Designing a minibinder against a Mucilaginibacter response regulator

The target is a response regulator from Mucilaginibacter, possibly a single domain of it: MKMNKNILIVDDDSDMVELICLILEEEGYNTWTLTSGEVIEKTMQTFKPDLILMDVMLADLDGRELCRKLKESADTNHIPVILISGSHELNLPDEGLGAPDGFIHKPFDINTLVQKVGNRLAA

The starting minibinder is: SPKNYTEEEKQKAVSEAIDIYREKRKKGTVDPEDLLELVKLMQEFRDDPELYEALKALFKELLR

Folding the sequences together gives this model.
């Protein structure tokens, strides 16, 4: 049982957000959702999730740059970040400081999502 | 608007979705697009709690 783990989902596609929430809630996770990246830093002051799932293509900003900011801050650099994107990535995942902890391509199967989330939360 | 369904039309749409997805489950042919399509249908009924919860229960059934 994955007791009391909180997952922040950042994606402006409401259908995708609902799909991800339903899958993760069935696995026993608590989910929070944001449809904009610009409020994530203020949200993090009040609530620290155990893992962040973040779309690369946010309407207001690039999720890769937000990931780098989260990894550079002492307050948030310990929180695993998994980026979610469509098939057309111009920048491949780098391995340096600021890199995400995992990467999921859309469309994704349920087992891939659950496995990647579980592996990051177990680490 | 394409969302001006009668109560009979809403019930028929939900009943047909339940039949379709349960048949796919029996055959083992539910795929990720089926789940996304079901979520889209749930969102169309977000203001109808009874129908929304029926579709959500179907979704959870498909995950098992």
């Amino acid at each position: 049982m994955k007791m009391n783990k909180n997952i922040l989902i950042v994606d402006d596609d409401s259908d995708m957000v609902e799909l991800i929430c339903l899958i993760l809630e069935e696995e026993g996770y608590n989910t929070w959702t944001l449809t904009s990246g610009e409020v994530i830093e203020k949200t993090m002051q009040t609530f620290k999730p155990d893992l962040i799932l973040m779309d690369v293509m946010l309407a207001d900003l690039d999720g890769r740059e937000l990931c780098r900011k989260l990894k550079e801050s002492a307050d948030t650099n310990h929180i695993p970040v998994i980026l979610i994107s469509g098939s057309h990535e111009l920048n491949l995942p780098d391995e340096g400081l600021g890199a995400p902890d995992g990467f999921i391509h859309k469309p994704f199967d349920i087992n891939t999502l659950v496995q990647k989330v579980g592996n990051r939360l177990a680490a | 608007s394409p969302k001006n369904y009668t109560e009979e039309e809403k019930q028929k749409a939900v009943s047909e979705a339940i039949d379709i997805y349960r048949e796919k489950r029996k055959k083992g042919t539910v795929d990720p697009e089926d789940l996304l399509e079901l979520v889209k249908l749930m969102q169309e009924f977000r203001d109808d709690p009874e129908l929304y919860e029926a579709l959500k229960a179907l979704f959870k059934e498909l995950l098992r």

All structures and binding outcomes here are computed predictions, not measurements.

1. Q: Does changing the binder's Pro32 to Tyr improve recognition of the target? A: Yes, predicted recognition improves greatly. Proline, in the binder's second helix, only grazes target Phe108. Tyrosine rests against target Met16, Leu19, Pro107 and Phe108, so its broad ring probably covers a hydrophobic patch that proline leaves open. Binder Gln43 loses its packing with target Glu18, but the mutant becomes the baseline.

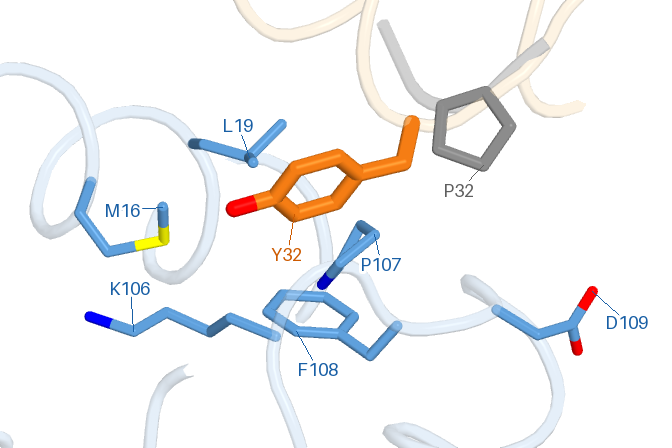
Binder Pro32 to Tyr, with the old side chain gray, the new one orange, and target residues including Met16, Leu19, Pro107 and Phe108 blue. In every panel, a dashed line is a polar contact in that particular model; the text counts only contacts that most of the models share.

2. Q: Is binder Met42 to Phe a help, a hindrance or neither? A: A hindrance to predicted binding. Methionine, in helix 2, touches target Leu22. Phenylalanine keeps that contact and adds target Glu18, which binder Gln43 also regains. The extra contacts do not explain the loss, though a rigid ring may fit here less comfortably than a flexible chain. Met42 stays.

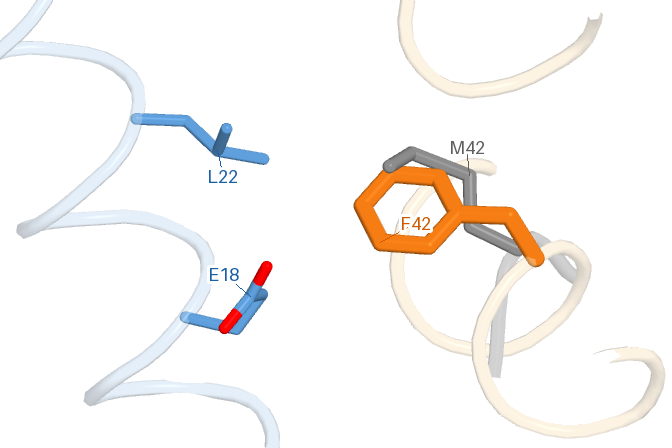
Binder Met42 to Phe, beside target Glu18 and Leu22.

3. Q: Should we worry about what binder Glu33 to Phe does to binding? A: No, it is predicted to enhance it. Glutamate at this helix 2 position scarcely reaches target Pro107, whereas phenylalanine settles against it. Aromatic rings often pair well with proline rings, which may account for the gain. Phe33 joins Tyr32 in the baseline.

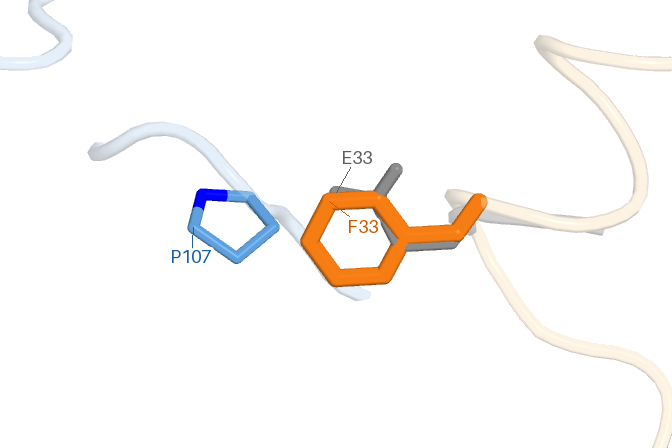
Binder Glu33 to Phe, beside target Pro107.

4. Q: With Val39 to Leu, does the binder become less sticky toward the target? A: Yes, it is predicted to be less sticky. Both side chains reach from helix 2 to target Asp15, Glu18 and Leu19. Elsewhere, binder Leu35 gains target Leu19, but binder Met42 and Lys56 lose target Leu22, and binder Tyr52 loses its hydrogen bond to target Glu18. The longer side chain may nudge its neighbours out of place. Val39 stays.

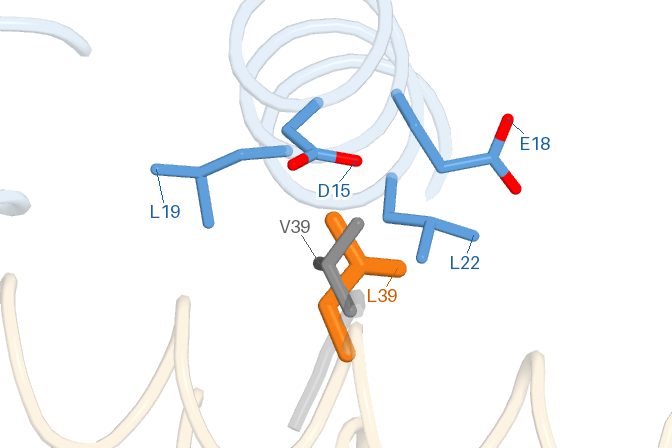
Binder Val39 to Leu, with target Asp15, Glu18, Leu19 and Leu22.

5. Q: Do Tyr32 to Asn and Leu63 to Glu together make the binder less effective? A: Yes, far less effective, by prediction. In the baseline, Tyr32 covers target Met16, Leu19, Pro107 and Phe108, while Leu63, in helix 3, lies against target Ile23 and Glu26. The mutant cannot be placed reliably on the target, so its contacts are unknown. Removing the ring and putting a negative charge near target Glu26 could both hurt, but their effects cannot be separated. Neither mutation is kept.

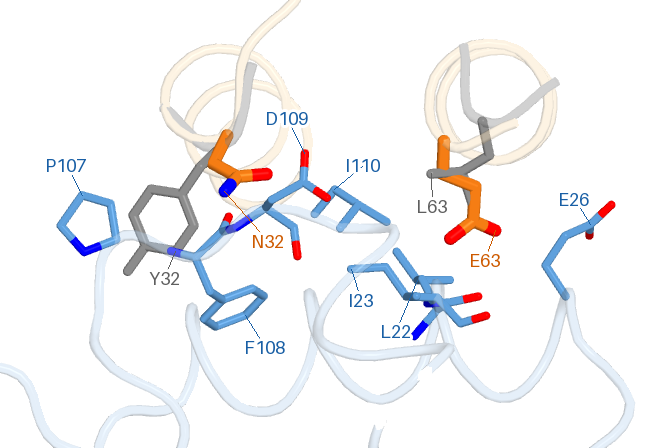
Binder Tyr32 to Asn and Leu63 to Glu, overlaid on the baseline's pose near target Ile23, Glu26, Pro107 and Phe108.

6. Q: Does binder Arg64 to Lys improve recognition of the target? A: No, predicted recognition is essentially unaffected. Arginine, at the binder's tail, forms a salt bridge with target Glu26. Lysine keeps the positive charge but only brushes that residue. The bridge seems to contribute little, perhaps because chain ends tend to be mobile. The baseline keeps Arg64.

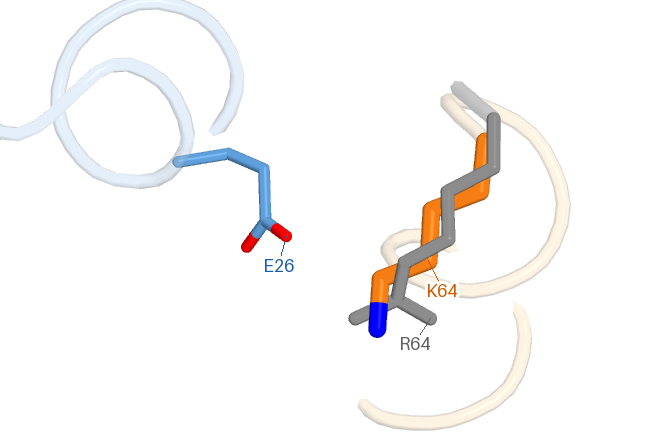
Binder Arg64 to Lys, beside target Glu26.

7. Q: What is the verdict on binder Val39 to Ile with Leu63 to His: help, hindrance or neither? A: A large hindrance to predicted binding. Isoleucine meets target Asp15, Glu18 and Leu19, as valine does. Histidine keeps leucine's contact with target Glu26 but loses Ile23, and binder Tyr32 loses target Leu19. Poorer hydrophobic packing is a plausible cause, though neither mutation can be blamed alone. Both are dropped.

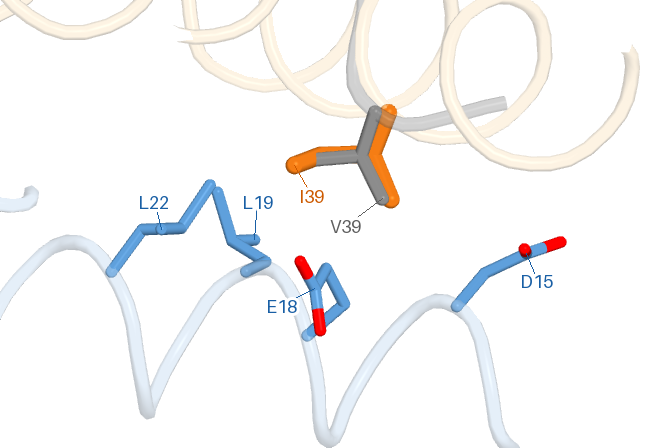
Binder Val39 to Ile, with target Asp15, Glu18, Leu19 and Leu22.

8. Q: Is binder Leu36 to Met any cause for concern? A: No, it seems to leave predicted binding alone. Leucine, in helix 2, sits against target Asp15, Met16 and Leu19, and so does methionine. The two are hydrophobic and similar in size, which probably lets either fill the space. Leu36 remains in the baseline.

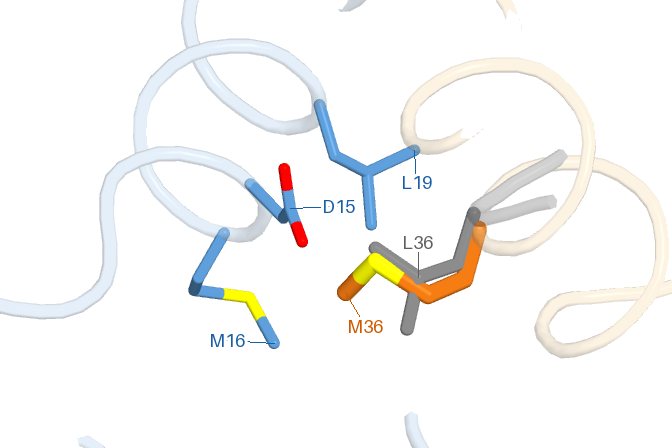
Binder Leu36 to Met, with target Asp15, Met16 and Leu19.

9. Q: With Phe59 to Glu, does the binder become less sticky? A: No, it is predicted to be about equally sticky. Phenylalanine, in helix 3, touches target Leu19, Leu22 and Ile23, while glutamate retains only Leu22. Binder Met42 gains target Glu18, and binder Leu63 trades target Glu26 for Leu22. Binder Tyr32 loses target Leu19, and the hydrogen bond from binder Tyr52 to target Glu18 disappears. Swapping a hydrophobic ring for a charge would usually be costly, and these contacts do not explain the tolerance. Phe59 stays.

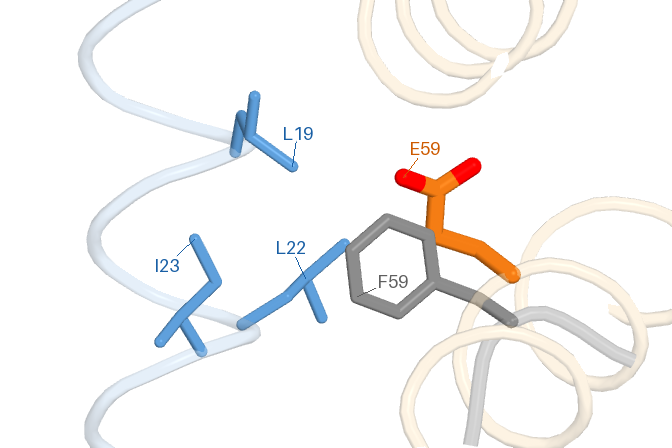
Binder Phe59 to Glu, with target Leu19, Leu22 and Ile23.

10. Q: Does Phe33 to Leu make the binder less effective? A: Yes, it is predicted to bind far less effectively. Phenylalanine lies against target Pro107, whereas leucine finds no lasting contact with the target. Since glutamate also does worse than phenylalanine here, the ring's shape seems to matter beyond simple hydrophobicity, although the lost contact hardly explains so large a drop. Phe33 is retained.

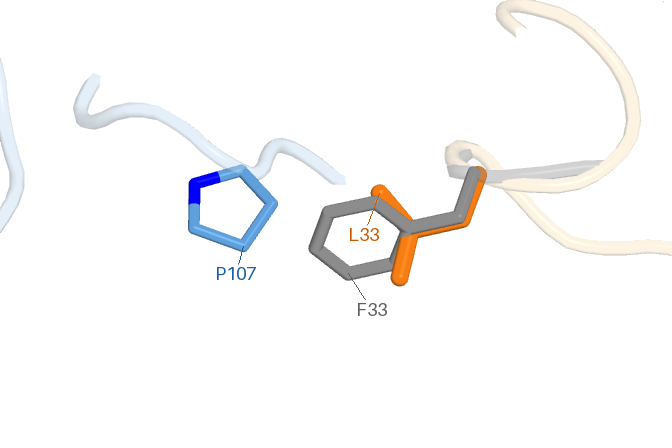
Binder Phe33 to Leu, beside target Pro107.

11. Q: Do binder Pro2 to Val and Gln43 to Arg together improve recognition? A: Yes, modelled recognition improves. Position 2, in the binder's opening loop, has no stable target contact before or after. In helix 2, glutamine only skims target Ser14, Asp15 and Glu18, while arginine presses against all three and forms salt bridges with Asp15 and Glu18. A long, positive side chain on this acidic patch is a plausible explanation, but neither mutation is tested alone. Both enter the baseline.

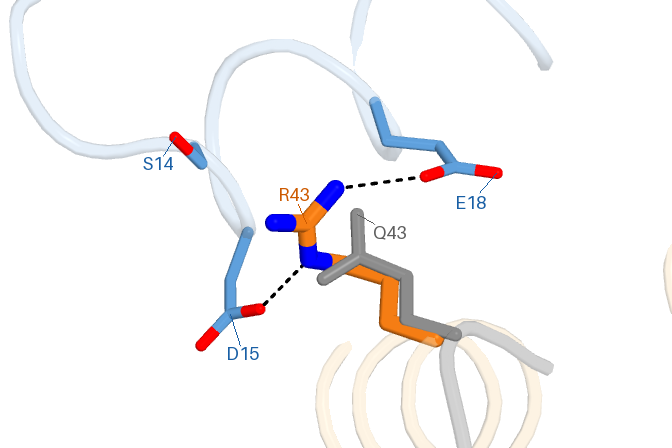
Binder Gln43 to Arg, with target Ser14, Asp15 and Glu18.

12. Q: Does binder Lys26 to Arg help binding, hinder it or do neither? A: Neither, really, according to the prediction. This helix 1 position makes no persistent contact with the target as either residue. The positive charge is also preserved, so the target probably encounters much the same surface. Lys26 stays.

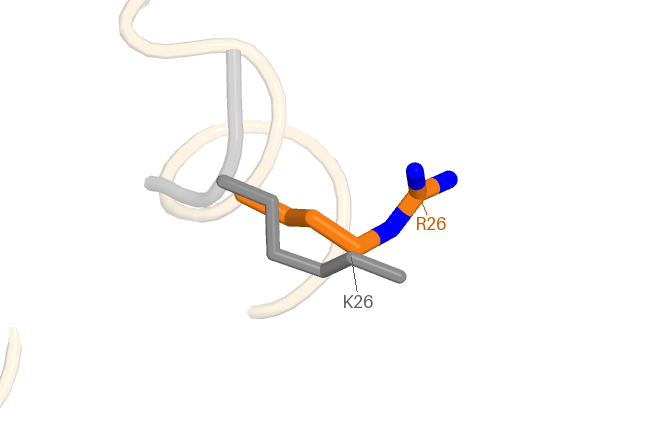
Binder Lys26 to Arg, with no target residue near enough to show.

13. Q: Should we be concerned about binder Leu41 to Ile? A: No, computed binding is about the same. Although position 41 belongs to helix 2, which supplies much of the interface, neither side chain steadily engages the target. Exchanging similar hydrophobic residues there presumably disturbs little. The baseline keeps Leu41.

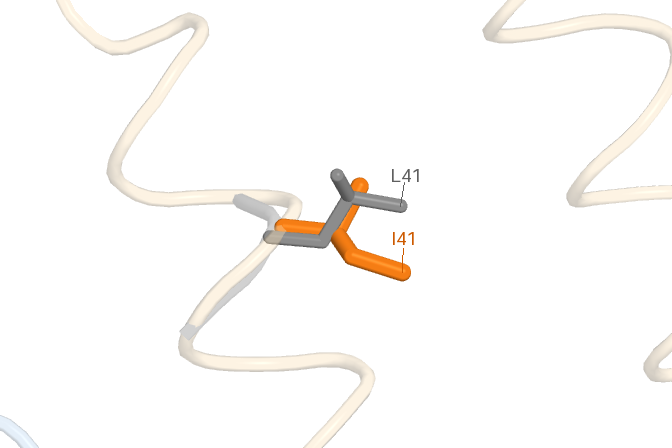
Binder Leu41 to Ile, with no target residue close enough to draw.

14. Q: With Tyr32 to Ile, is the binder less sticky toward the target? A: Yes, less sticky in the prediction. Isoleucine keeps tyrosine's contacts with target Leu19 and Phe108 but gives up Met16 and Pro107. Binder Leu63 picks up target Ile110, apparently without making up the difference. A compact, branched side chain seems unable to span the patch as a ring does. Tyr32 stays.

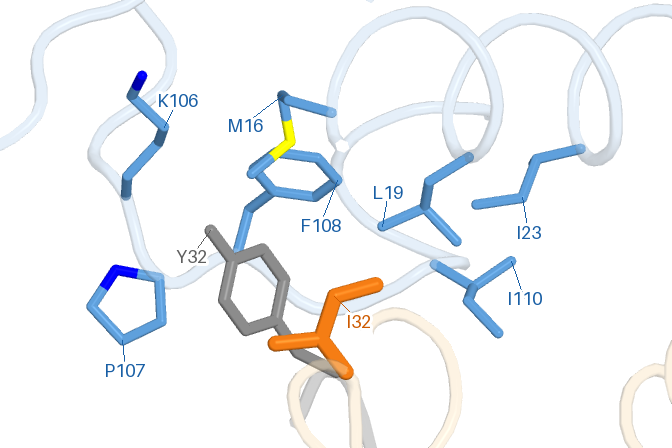
Binder Tyr32 to Ile, with target residues including Met16, Leu19, Pro107 and Phe108.

15. Q: Does Arg64 to Gln render the binder less effective? A: No, it is predicted to be about equally effective. The terminal salt bridge to target Glu26 is lost, and neutral glutamine makes no consistent contact in its place. Together with the lysine mutant, this suggests that neither the bridge nor the charge matters much. Arg64 remains.

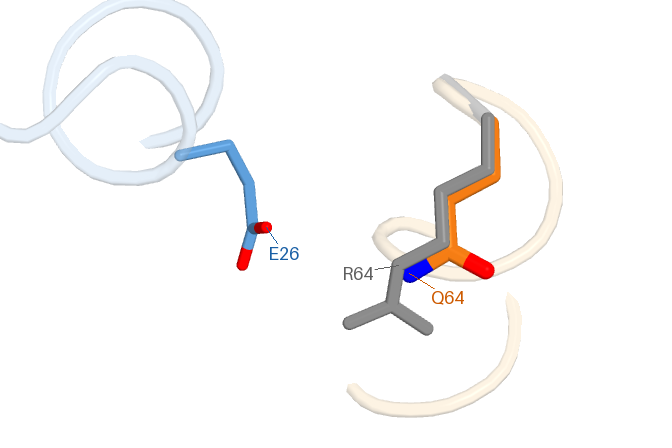
Binder Arg64 to Gln, beside target Glu26.

16. Q: Does binder Tyr32 to Phe give better recognition of the target? A: No, computed recognition hardly changes. Phenylalanine covers target Met16, Leu19, Pro107 and Phe108 just as tyrosine does. With proline and isoleucine both faring worse, this points to the aromatic ring as the useful feature and the hydroxyl as dispensable. The baseline keeps Tyr32.

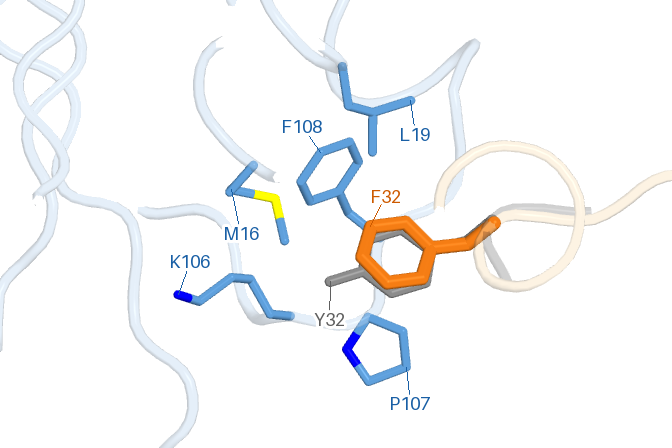
Binder Tyr32 to Phe, with target Met16, Leu19, Lys106, Pro107 and Phe108.

17. Q: Is binder Leu63 to Phe a help, a hindrance or neither? A: A hindrance to modelled binding. Phenylalanine keeps leucine's contacts with target Ile23 and Glu26 and extends to Glu27 and Ile110. Meanwhile, binder Tyr32 loses target Leu19, and binder Phe59 loses target Ile23. The bulkier residue may gain its own contacts at the expense of the wider fit. Leu63 stays.

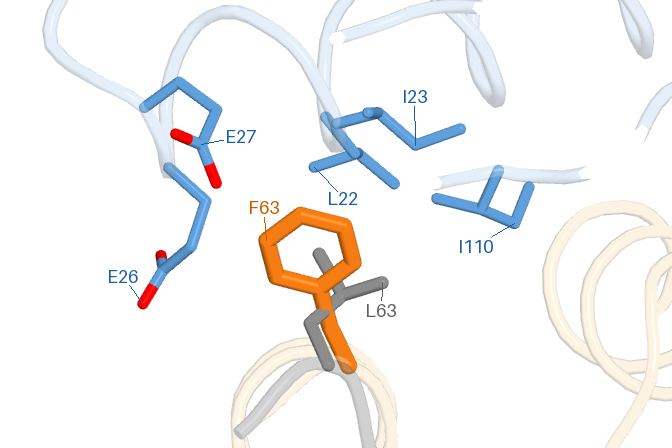
Binder Leu63 to Phe, with target Leu22, Ile23, Glu26, Glu27 and Ile110.

The best design overall is mutant 11, which carries Pro2 to Val, Pro32 to Tyr, Glu33 to Phe and Gln43 to Arg. It is predicted to bind far better than the starting design, and its interface is modelled with confidence.

Its sequence is: SVKNYTEEEKQKAVSEAIDIYREKRKKGTVDYFDLLELVKLMREFRDDPELYEALKALFKELLR

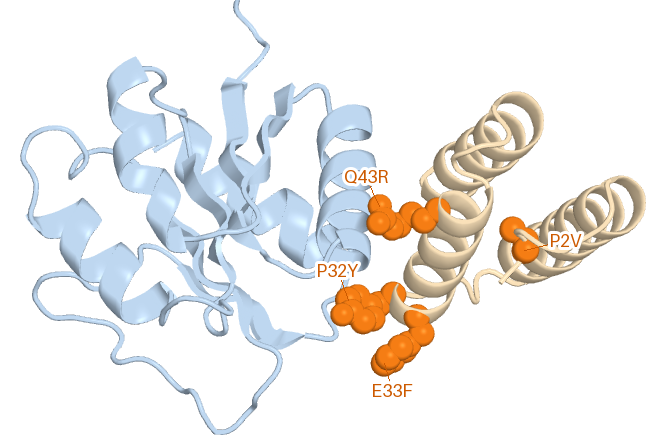
The final complex, with the target pale blue, the binder pale orange and the side chains that differ from the start shown as orange spheres.

What does this target want from a binder? The predictions favor aromatic rings at binder positions 32 and 33. At 32, Tyr or Phe spans the hydrophobic patch of target Met16, Leu19, Pro107 and Phe108, which Pro and Ile cover less fully. At 33, Phe rests on target Pro107, and Leu is a very poor substitute. They also favor Arg43 facing the target's acidic Asp15 and Glu18, with the caveat that it arrives together with binder Val2.

Across the rest of helices 2 and 3, the predictions favor moderately sized hydrophobic side chains: Leu or Met at binder position 36, Val at 39, Met at 42 and Leu at 63. These follow the target helix from Asp15 to Glu26. Extra bulk is best avoided at the last three, since Leu at 39 and Phe at 42 or 63 each weaken predicted binding, even where contacts are added. Polar residues at 63 are suspect too, though they appear only in double mutants. Binder positions 26, 41, 59 and 64 tolerate the substitutions tried, with no predicted gain.